# Fitting an antibody to a basic, helical face of ribosomal protein bS20

A surface crowded with lysine and arginine poses a chemical problem: a binder must accommodate the positive charges while covering the nonpolar side chains between them. Here an antibody Fv faces such a site on small ribosomal subunit protein bS20, from an unclassified member of the Bdellovibrionales. All structures and binding outcomes below come from computation, not experiment.

Target sequence: MARHKSSVKRAKQTLVKTERNKVKKSLTRNIVKKVRAEISAGSIDKAKELLPMAQSLLAKAAKSSAISKVTASRIVSRLAKHLAK

Starting antibody: VH: QVQLVQSGAEVKKPGASVKVSCRASGYISDGDETSWVRQAPGQGLEWMGWIIMFFELEDYSQKLQGRVTMTTDTSTNTVYMELRTLQSDDTAVYYCAREVPVGRGSPYKYYEYVWGQGTTVTVSS VL: DVVMTQSPLSLPVTLGQPASISCRSSQSLLDSDGDNLLNWFQQGPGQSPRRLIYKASNRASGVPDRFSGSGSGTDFTLKISRVEAEDVGVYYCMQDLGSTITFGGGTKVEIK

Folding the sequences together gives this model.
Amino acid sequence: MARHKSSVKRAKQTLVKTERNKVKKSLTRNIVKKVRAEISAGSIDKAKELLPMAQSLLAKAAKSSAISKVTASRIVSRLAKHLAK
Amino acid sequence: QVQLVQSGAEVKKPGASVKVSCRASGYISDGDETSWVRQAPGQGLEWMGWIIMFFELEDYSQKLQGRVTMTTDTSTNTVYMELRTLQSDDTAVYYCAREVPVGRGSPYKYYEYVWGQGTTVTVSS
Amino acid sequence: DVVMTQSPLSLPVTLGQPASISCRSSQSLLDSDGDNLLNWFQQGPGQSPRRLIYKASNRASGVPDRFSGSGSGTDFTLKISRVEAEDVGVYYCMQDLGSTITFGGGTKVEIK
């Protein structure tokens, strides 16, 4: 027998959180792509302008557990490393 | 209970390339990084690089920059490491490794560090 | 890159006695949250490594409480309070601060 209504409620709440986290992950992917694209194009000043937004979105995604904190920090460090050259 | 299963042993000649696969089984997040680490006979662990599937983002050790490429296949949950222009001192066991979350929910409270079984690559003339 | 220096390189130990392994980094491993991003791994003969300690002092799941980690900044220590036969192997520290990862050179623990 399936668990009572409380387990159905938890399953629904998990689905809603999963969809919100997918949106947050997607936003972080988009800004990271933009920073990488500007680096590839040689537009270092534009990439440096975007980095604070990437940091902010990655931090928000990590706070809500859409990505791990370690992953967020790693990505920011990688982007910053290339911009400092 | 995530397991990392690597492709089999390879024997190569100097100048060739090798591509090692690492397939994850069980529940894992594509946002977690996979590292590649090698160990020459009788030597310590040497980090080669990492890749994050979801972001299509990687970084390599300075020593191997230019010779190593890491790629992913999300449909099979597989990460690849290719090392080009092989020399005899590239003879090693090659490992993939990941830090993976344990349990359900947010935020992740606990992580395990999972290693593949290793892939022996022998480079000899 | 951050250089990780382990000592000793070889550590023969008597069963039931304590063992201590040192790891030093060329720069601080303390992150902005106050966590030391230092890991300890054990590799038994013919085996893949396994993590013992993360964030300098936290035991990984399933690791016996005879293993403990300590230290901060640049100086770290792994201790085994009472060495058992199964503790034989090579121990590695690893830093994962920033965009790169570095291992120490390893410490071989063996029973004398």

Numbering runs sequentially along each chain. Antibody residues are marked heavy or light, and unmarked residues belong to the target. Each mutant is built on, and compared with, the best design so far.

## Heavy CDR-H1 and CDR-H3

Heavy G31→S ranks better than the starting design. The glycine in CDR-H1 only grazes K25 and T71, and serine adds an equally faint contact with I67. That is too little to explain the gain, although replacing a flexible glycine may steady the loop. The change is carried forward.

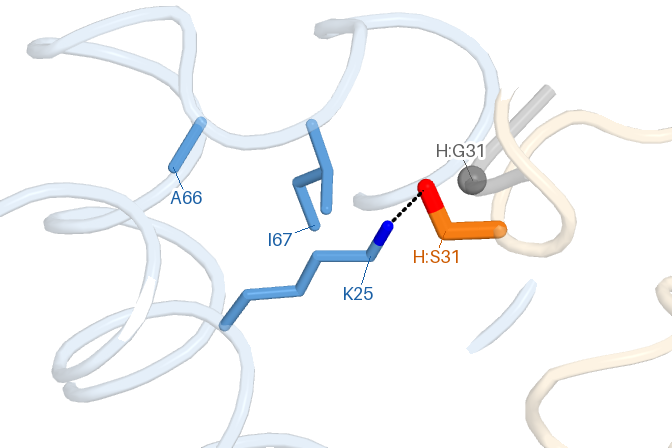
Heavy G31→S beside target K25, A66 and I67, with the old side chain gray, the new one orange and target residues blue. The close-ups each come from a single predicted structure, whose polar contacts are dashed; the description keeps to bonds found in a majority of the models.

Heavy S106→Q leaves predicted binding about the same. The serine in CDR-H3 hydrogen-bonds to N21, whereas the longer glutamine rests against it. The trade appears even, and serine stays.

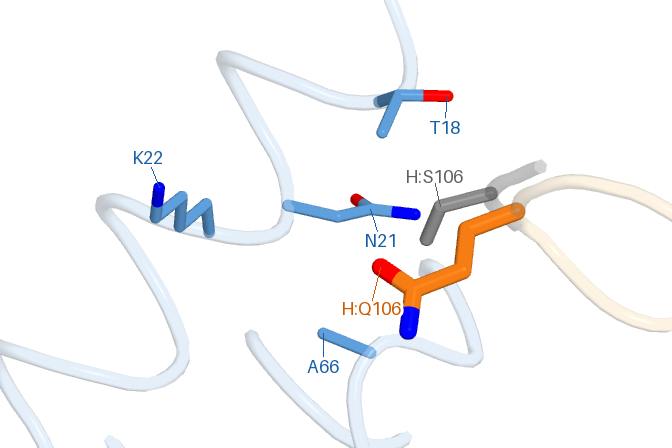
Heavy S106→Q with target T18, N21, K22 and A66.

## Heavy loops against the target helices

Heavy F55→Y/E58→T makes no appreciable difference to the ranking. In CDR-H2, the phenylalanine lies against T28, R29, V32 and I75; tyrosine keeps these neighbors and adds a hydrogen bond to T28. Threonine preserves the backbone hydrogen bond between heavy position 58 and R78, while heavy L57 loses contact with that arginine. The pair is not adopted.

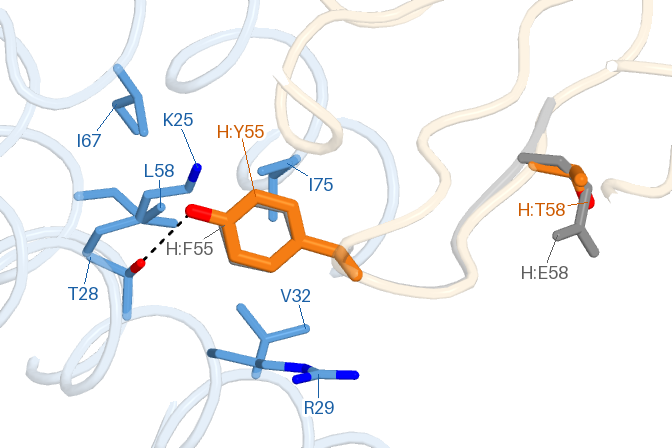
Heavy F55→Y/E58→T, with target residues including T28, R29, V32 and I75.

With heavy F55→Y/E99→L, computed binding goes up. The tyrosine again hydrogen-bonds to T28 and now reaches target L58, though the backbone bond to R36 is lost. In CDR-H3, leucine settles against V70, which the glutamate only brushed. Elsewhere, heavy E33 gains a hydrogen bond to T71, and heavy Y111 engages I67 and the backbone of S65.

A nonpolar side chain plausibly suits valine better than a carboxylate does, but neither change is tested alone, so the credit belongs to the pair. Both join heavy G31→S in the best design so far.

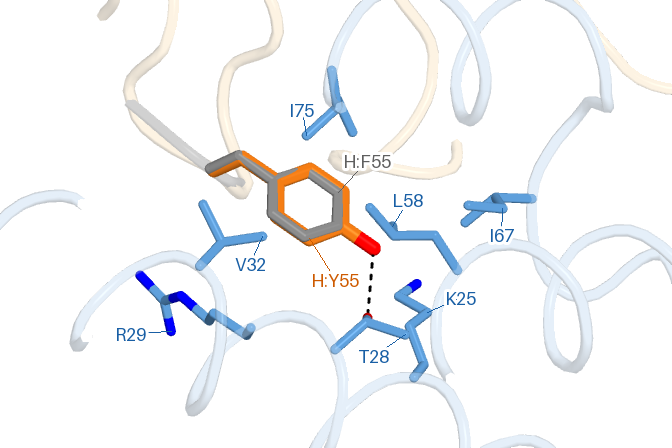
Heavy F55→Y among target T28, R29, V32, L58 and I75.

## Light CDR-L3 and the heavy loops

Heavy I52→Y/light G98→K ranks worse. The tyrosine keeps isoleucine's contact with I75 and hydrogen-bonds to T71, but heavy E33 loses its own bond to T71 and heavy E56 its backbone bond to R36. The lysine gives up glycine's backbone hydrogen bond to R74 and brings positive charge toward a basic surface. Either crowding or repulsion could be responsible, and both changes are dropped.

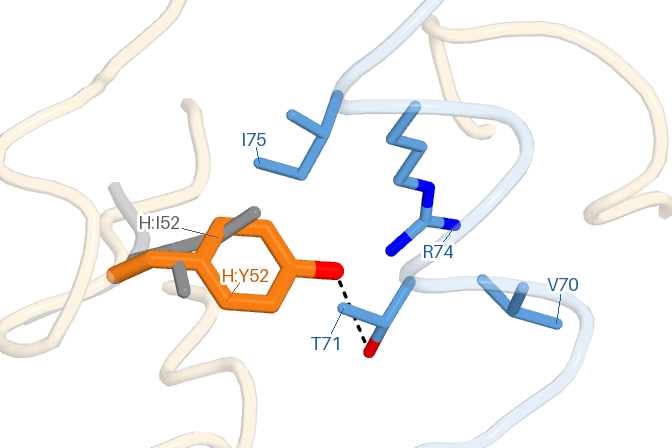
Heavy I52→Y near target V70, T71, R74 and I75.

After light D96→E, predicted binding is essentially unchanged. Both acids touch V70, and the longer glutamate also forms a salt bridge with R74. That arginine already pairs with heavy E33, which may be why another acid adds little. Aspartate is retained.

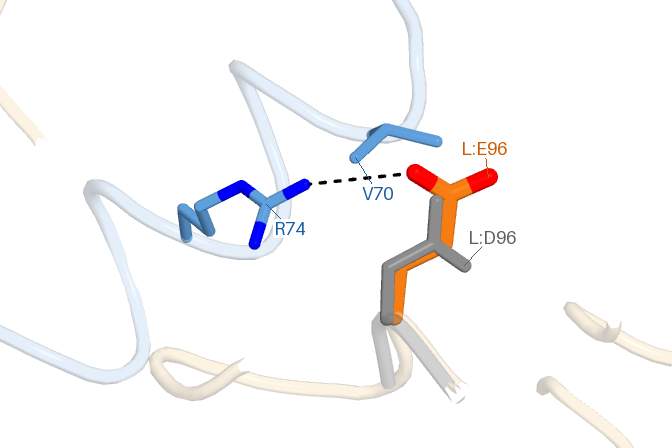
Light D96→E with target V70 and R74.

Predicted binding is weaker for heavy Y108→E/light S99→P. Glutamate loses the tyrosine's backbone hydrogen bond to S65 and finds no lasting partner, while proline sits against S77 as serine did. Heavy E33, Y55 and S106 also lose their links to target T71, L58 and N21, respectively. The cost cannot be assigned to one change, and neither is kept.

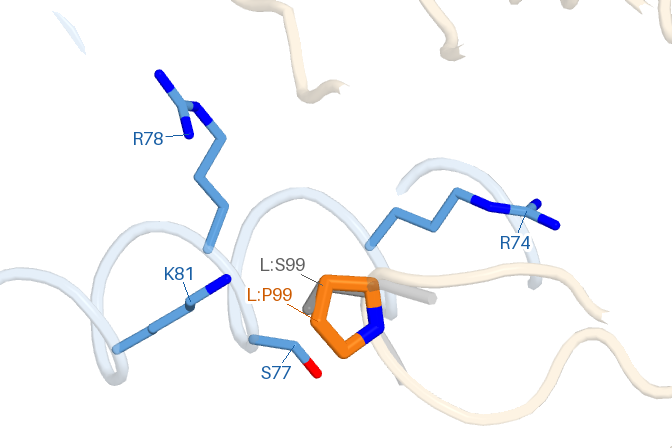
Light S99→P beside target R74, S77, R78 and K81.

## Charge and shape along heavy CDR-H2

Heavy D59→N sends computed binding down. Aspartate forms salt bridges with R78 and K81; asparagine, similar in size but neutral, loses them and only skims H82 and K85. The antibody shifts on the target, with heavy E33 and heavy W50 no longer lying against R74, although new contacts form elsewhere. The negative charge appears to hold the pose in place, and aspartate stays.

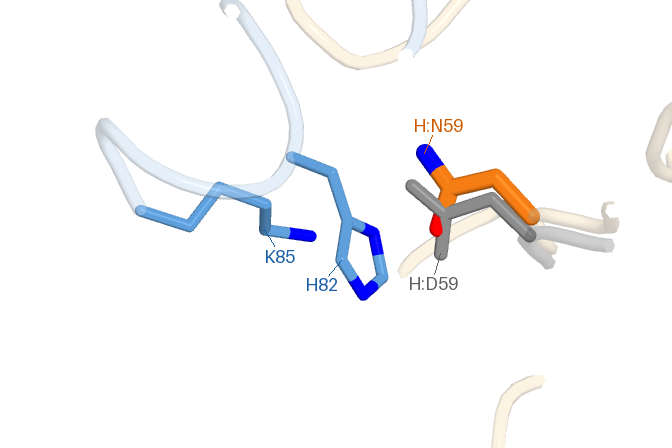
Heavy D59→N near target H82 and K85, with the old binder laid onto the new pose.

Heavy Y55→R ranks far worse. Arginine still hydrogen-bonds to T28 and gains a backbone bond to R36, but it lacks the ring's contacts with target V32 and L58. Other losses include the hydrogen bond from heavy Y113 to R74. A positive charge is probably ill suited to a partly nonpolar patch bordered by R29, and the change is discarded.

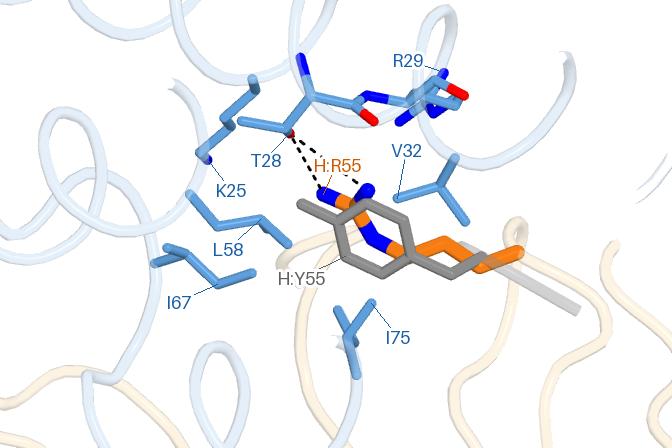
Heavy Y55→R among target T28, R29, V32, L58 and I75.

Heavy E56→D ranks about level with the best design so far. Either acid makes both a salt bridge and a backbone hydrogen bond with R36, so side-chain length seems to matter little here. Glutamate remains.

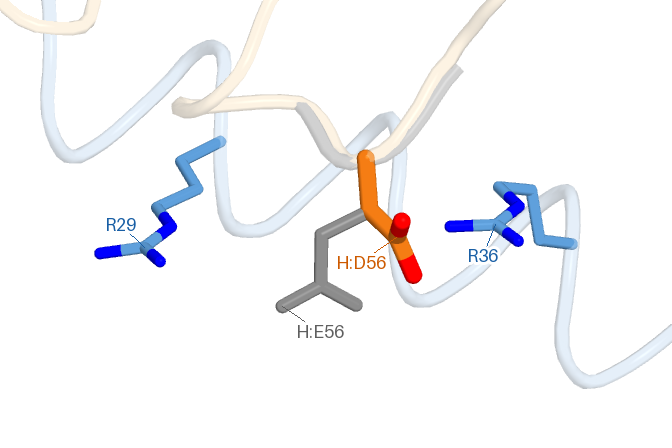
Heavy E56→D with target R29 and R36.

For heavy D59→Y/L99→I, predicted binding is weaker. Tyrosine lies along R78 and K81 and hydrogen-bonds to the lysine, but cannot form the aspartate's salt bridges. Isoleucine, branched nearer the backbone than leucine, meets V70 only loosely, and heavy Y111 lets go of S65 and I67. Either change could contribute to the loss, and neither is carried forward.

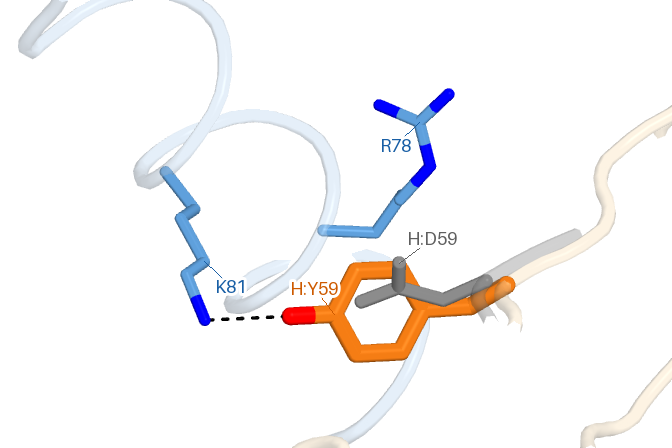
Heavy D59→Y with target R78 and K81.

## The S65 loop and the V32 patch

Computed binding holds steady with heavy Y108→T. The backbone hydrogen bond to S65 survives, suggesting that it needs no aromatic ring. Heavy S106 loses its bond to N21, and light D33 fits less closely against K69, without evident cost. Tyrosine is retained.

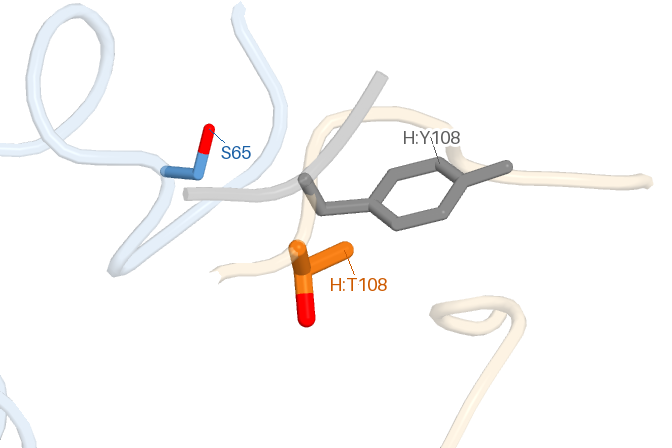
Heavy Y108→T beside target S65.

Heavy Y55→D ranks worse. Of the ring's neighbors, the short aspartate keeps only V32, while adding a backbone bond to R36. Heavy D32 gains salt bridges with K25 and R29, but heavy F54 loses contacts with those residues and heavy D59 its bridge to R78. Since both a positive and a negative replacement fare poorly, heavy position 55 seems to need the broad, uncharged surface of a ring. Tyrosine stays.

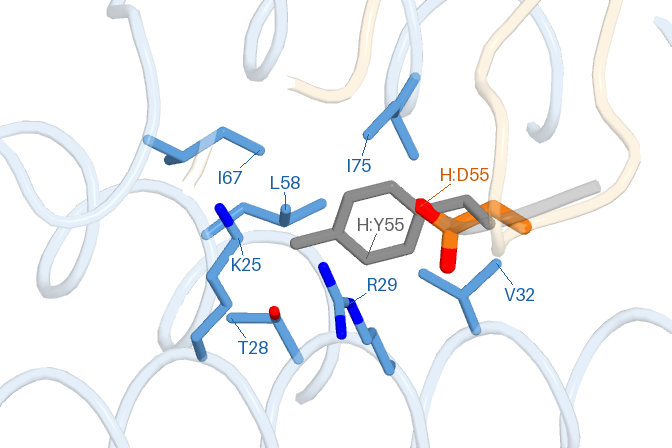
Heavy Y55→D among target T28, R29, V32, L58 and I75.

## Loop backbones and the interface rim

With heavy E58→P/S106→A, computed binding goes down sharply. Proline loses the backbone hydrogen bond to R78, and alanine loses the bond to N21, only glancing off S65. Heavy Y55 also parts from target L58, and heavy E56 loses its salt bridge with R36.

Earlier mutants give up the N21 bond without penalty, so proline is the likelier cause: it has no amide hydrogen and restricts the backbone. That remains an inference, since the changes come together. Both are dropped.

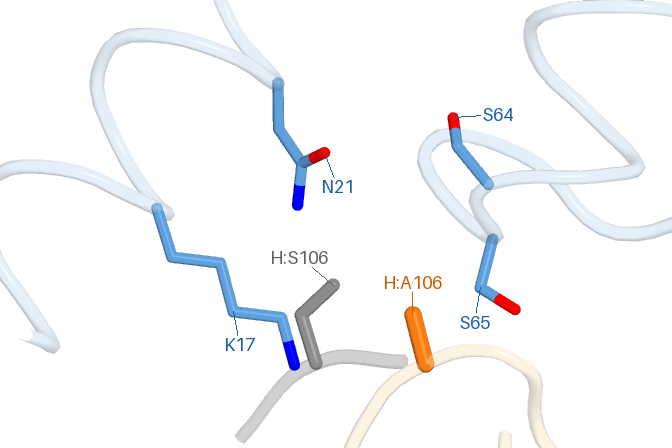
Heavy S106→A with target K17, N21, S64 and S65.

Light T100→L has little effect on predicted binding. Threonine is at the very edge of contact with R74, and leucine makes no persistent contact at all. Neighboring light S99 slips off S77, apparently harmlessly. The change is not adopted.

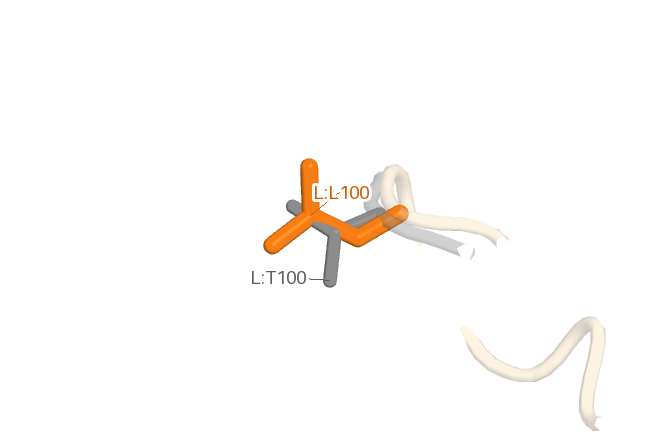
Light T100→L, with no target residue close enough to be drawn.

Heavy P107→T/Y111→Q makes predicted binding weaker. Heavy position 107 has only marginal contacts either way. Glutamine touches and hydrogen-bonds to S68 but lacks the tyrosine's hold on I67 and the S65 backbone, and heavy L99 comes away from V70. Losing the ring, the proline's stiffness or both may loosen CDR-H3, and the pair is set aside.

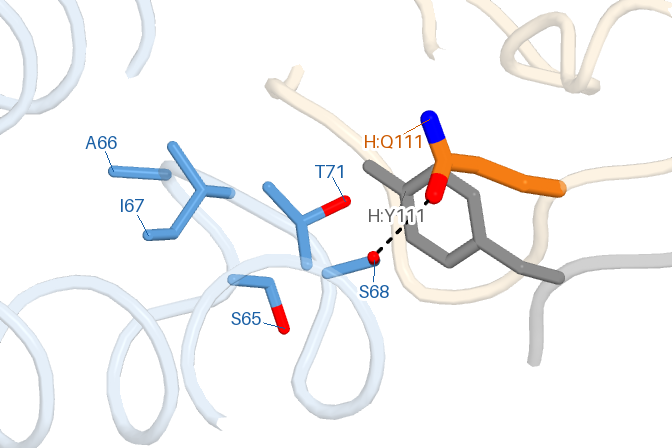
Heavy Y111→Q near target S65, A66, I67, S68 and T71.

Heavy S29→Y ranks about the same. Serine scarcely reaches K25, and the larger tyrosine finds no stable partner. The backbone bond from light G98 to R74 disappears without a clear penalty. Serine stays.

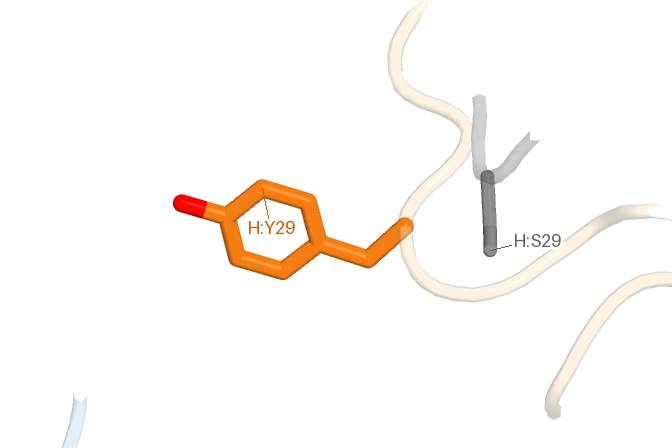
Heavy S29→Y, with the old binder laid onto the new pose and no target residue close enough to be drawn.

## The whole interface

The best design overall carries heavy G31→S/F55→Y/E99→L and an unchanged light chain. It ranks far better than the start, and its interface is predicted with confidence.

Final antibody: VH: QVQLVQSGAEVKKPGASVKVSCRASGYISDSDETSWVRQAPGQGLEWMGWIIMFYELEDYSQKLQGRVTMTTDTSTNTVYMELRTLQSDDTAVYYCARLVPVGRGSPYKYYEYVWGQGTTVTVSS VL: DVVMTQSPLSLPVTLGQPASISCRSSQSLLDSDGDNLLNWFQQGPGQSPRRLIYKASNRASGVPDRFSGSGSGTDFTLKISRVEAEDVGVYYCMQDLGSTITFGGGTKVEIK

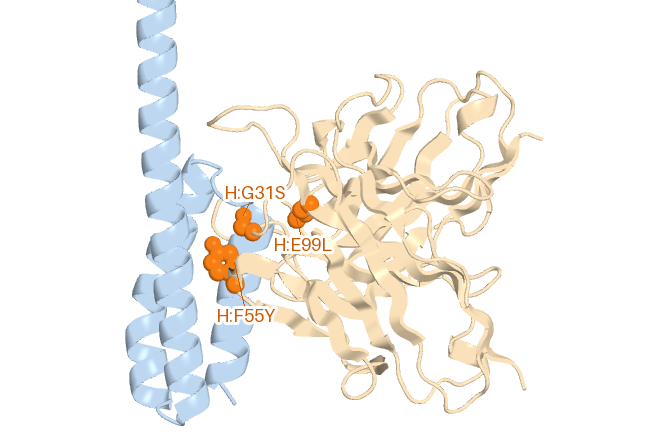
The final complex, with the target pale blue, the binder pale orange and side chains that differ from the start as orange spheres.

The predictions favor a binder centered on heavy CDR-H2. Heavy position 55 suits an aromatic ring spanning T28, R29, V32, L58 and I75, with heavy W50, I52, F54 and L57 covering nearby surface. Heavy position 59 suits an aspartate facing R78 and K81, while either acid serves at heavy 56 opposite R36. The favored design also has serine at heavy 31, leucine at heavy 99 against V70 and tyrosine at heavy 111 along the S65 loop. Further acids meet the target's bases: heavy E33 pairs with R74, and light D31, D33 and D35 with K69.

The predictions argue against putting charge at heavy 55 or removing it from heavy 59. Less certainly, because the evidence comes from paired changes, they disfavor proline at heavy 58, extra bulk at heavy 52, lysine at light 98 and loss of the ring at heavy 111. Larger side chains at the rim, or another acid for an arginine that is already paired, bring no computed gain.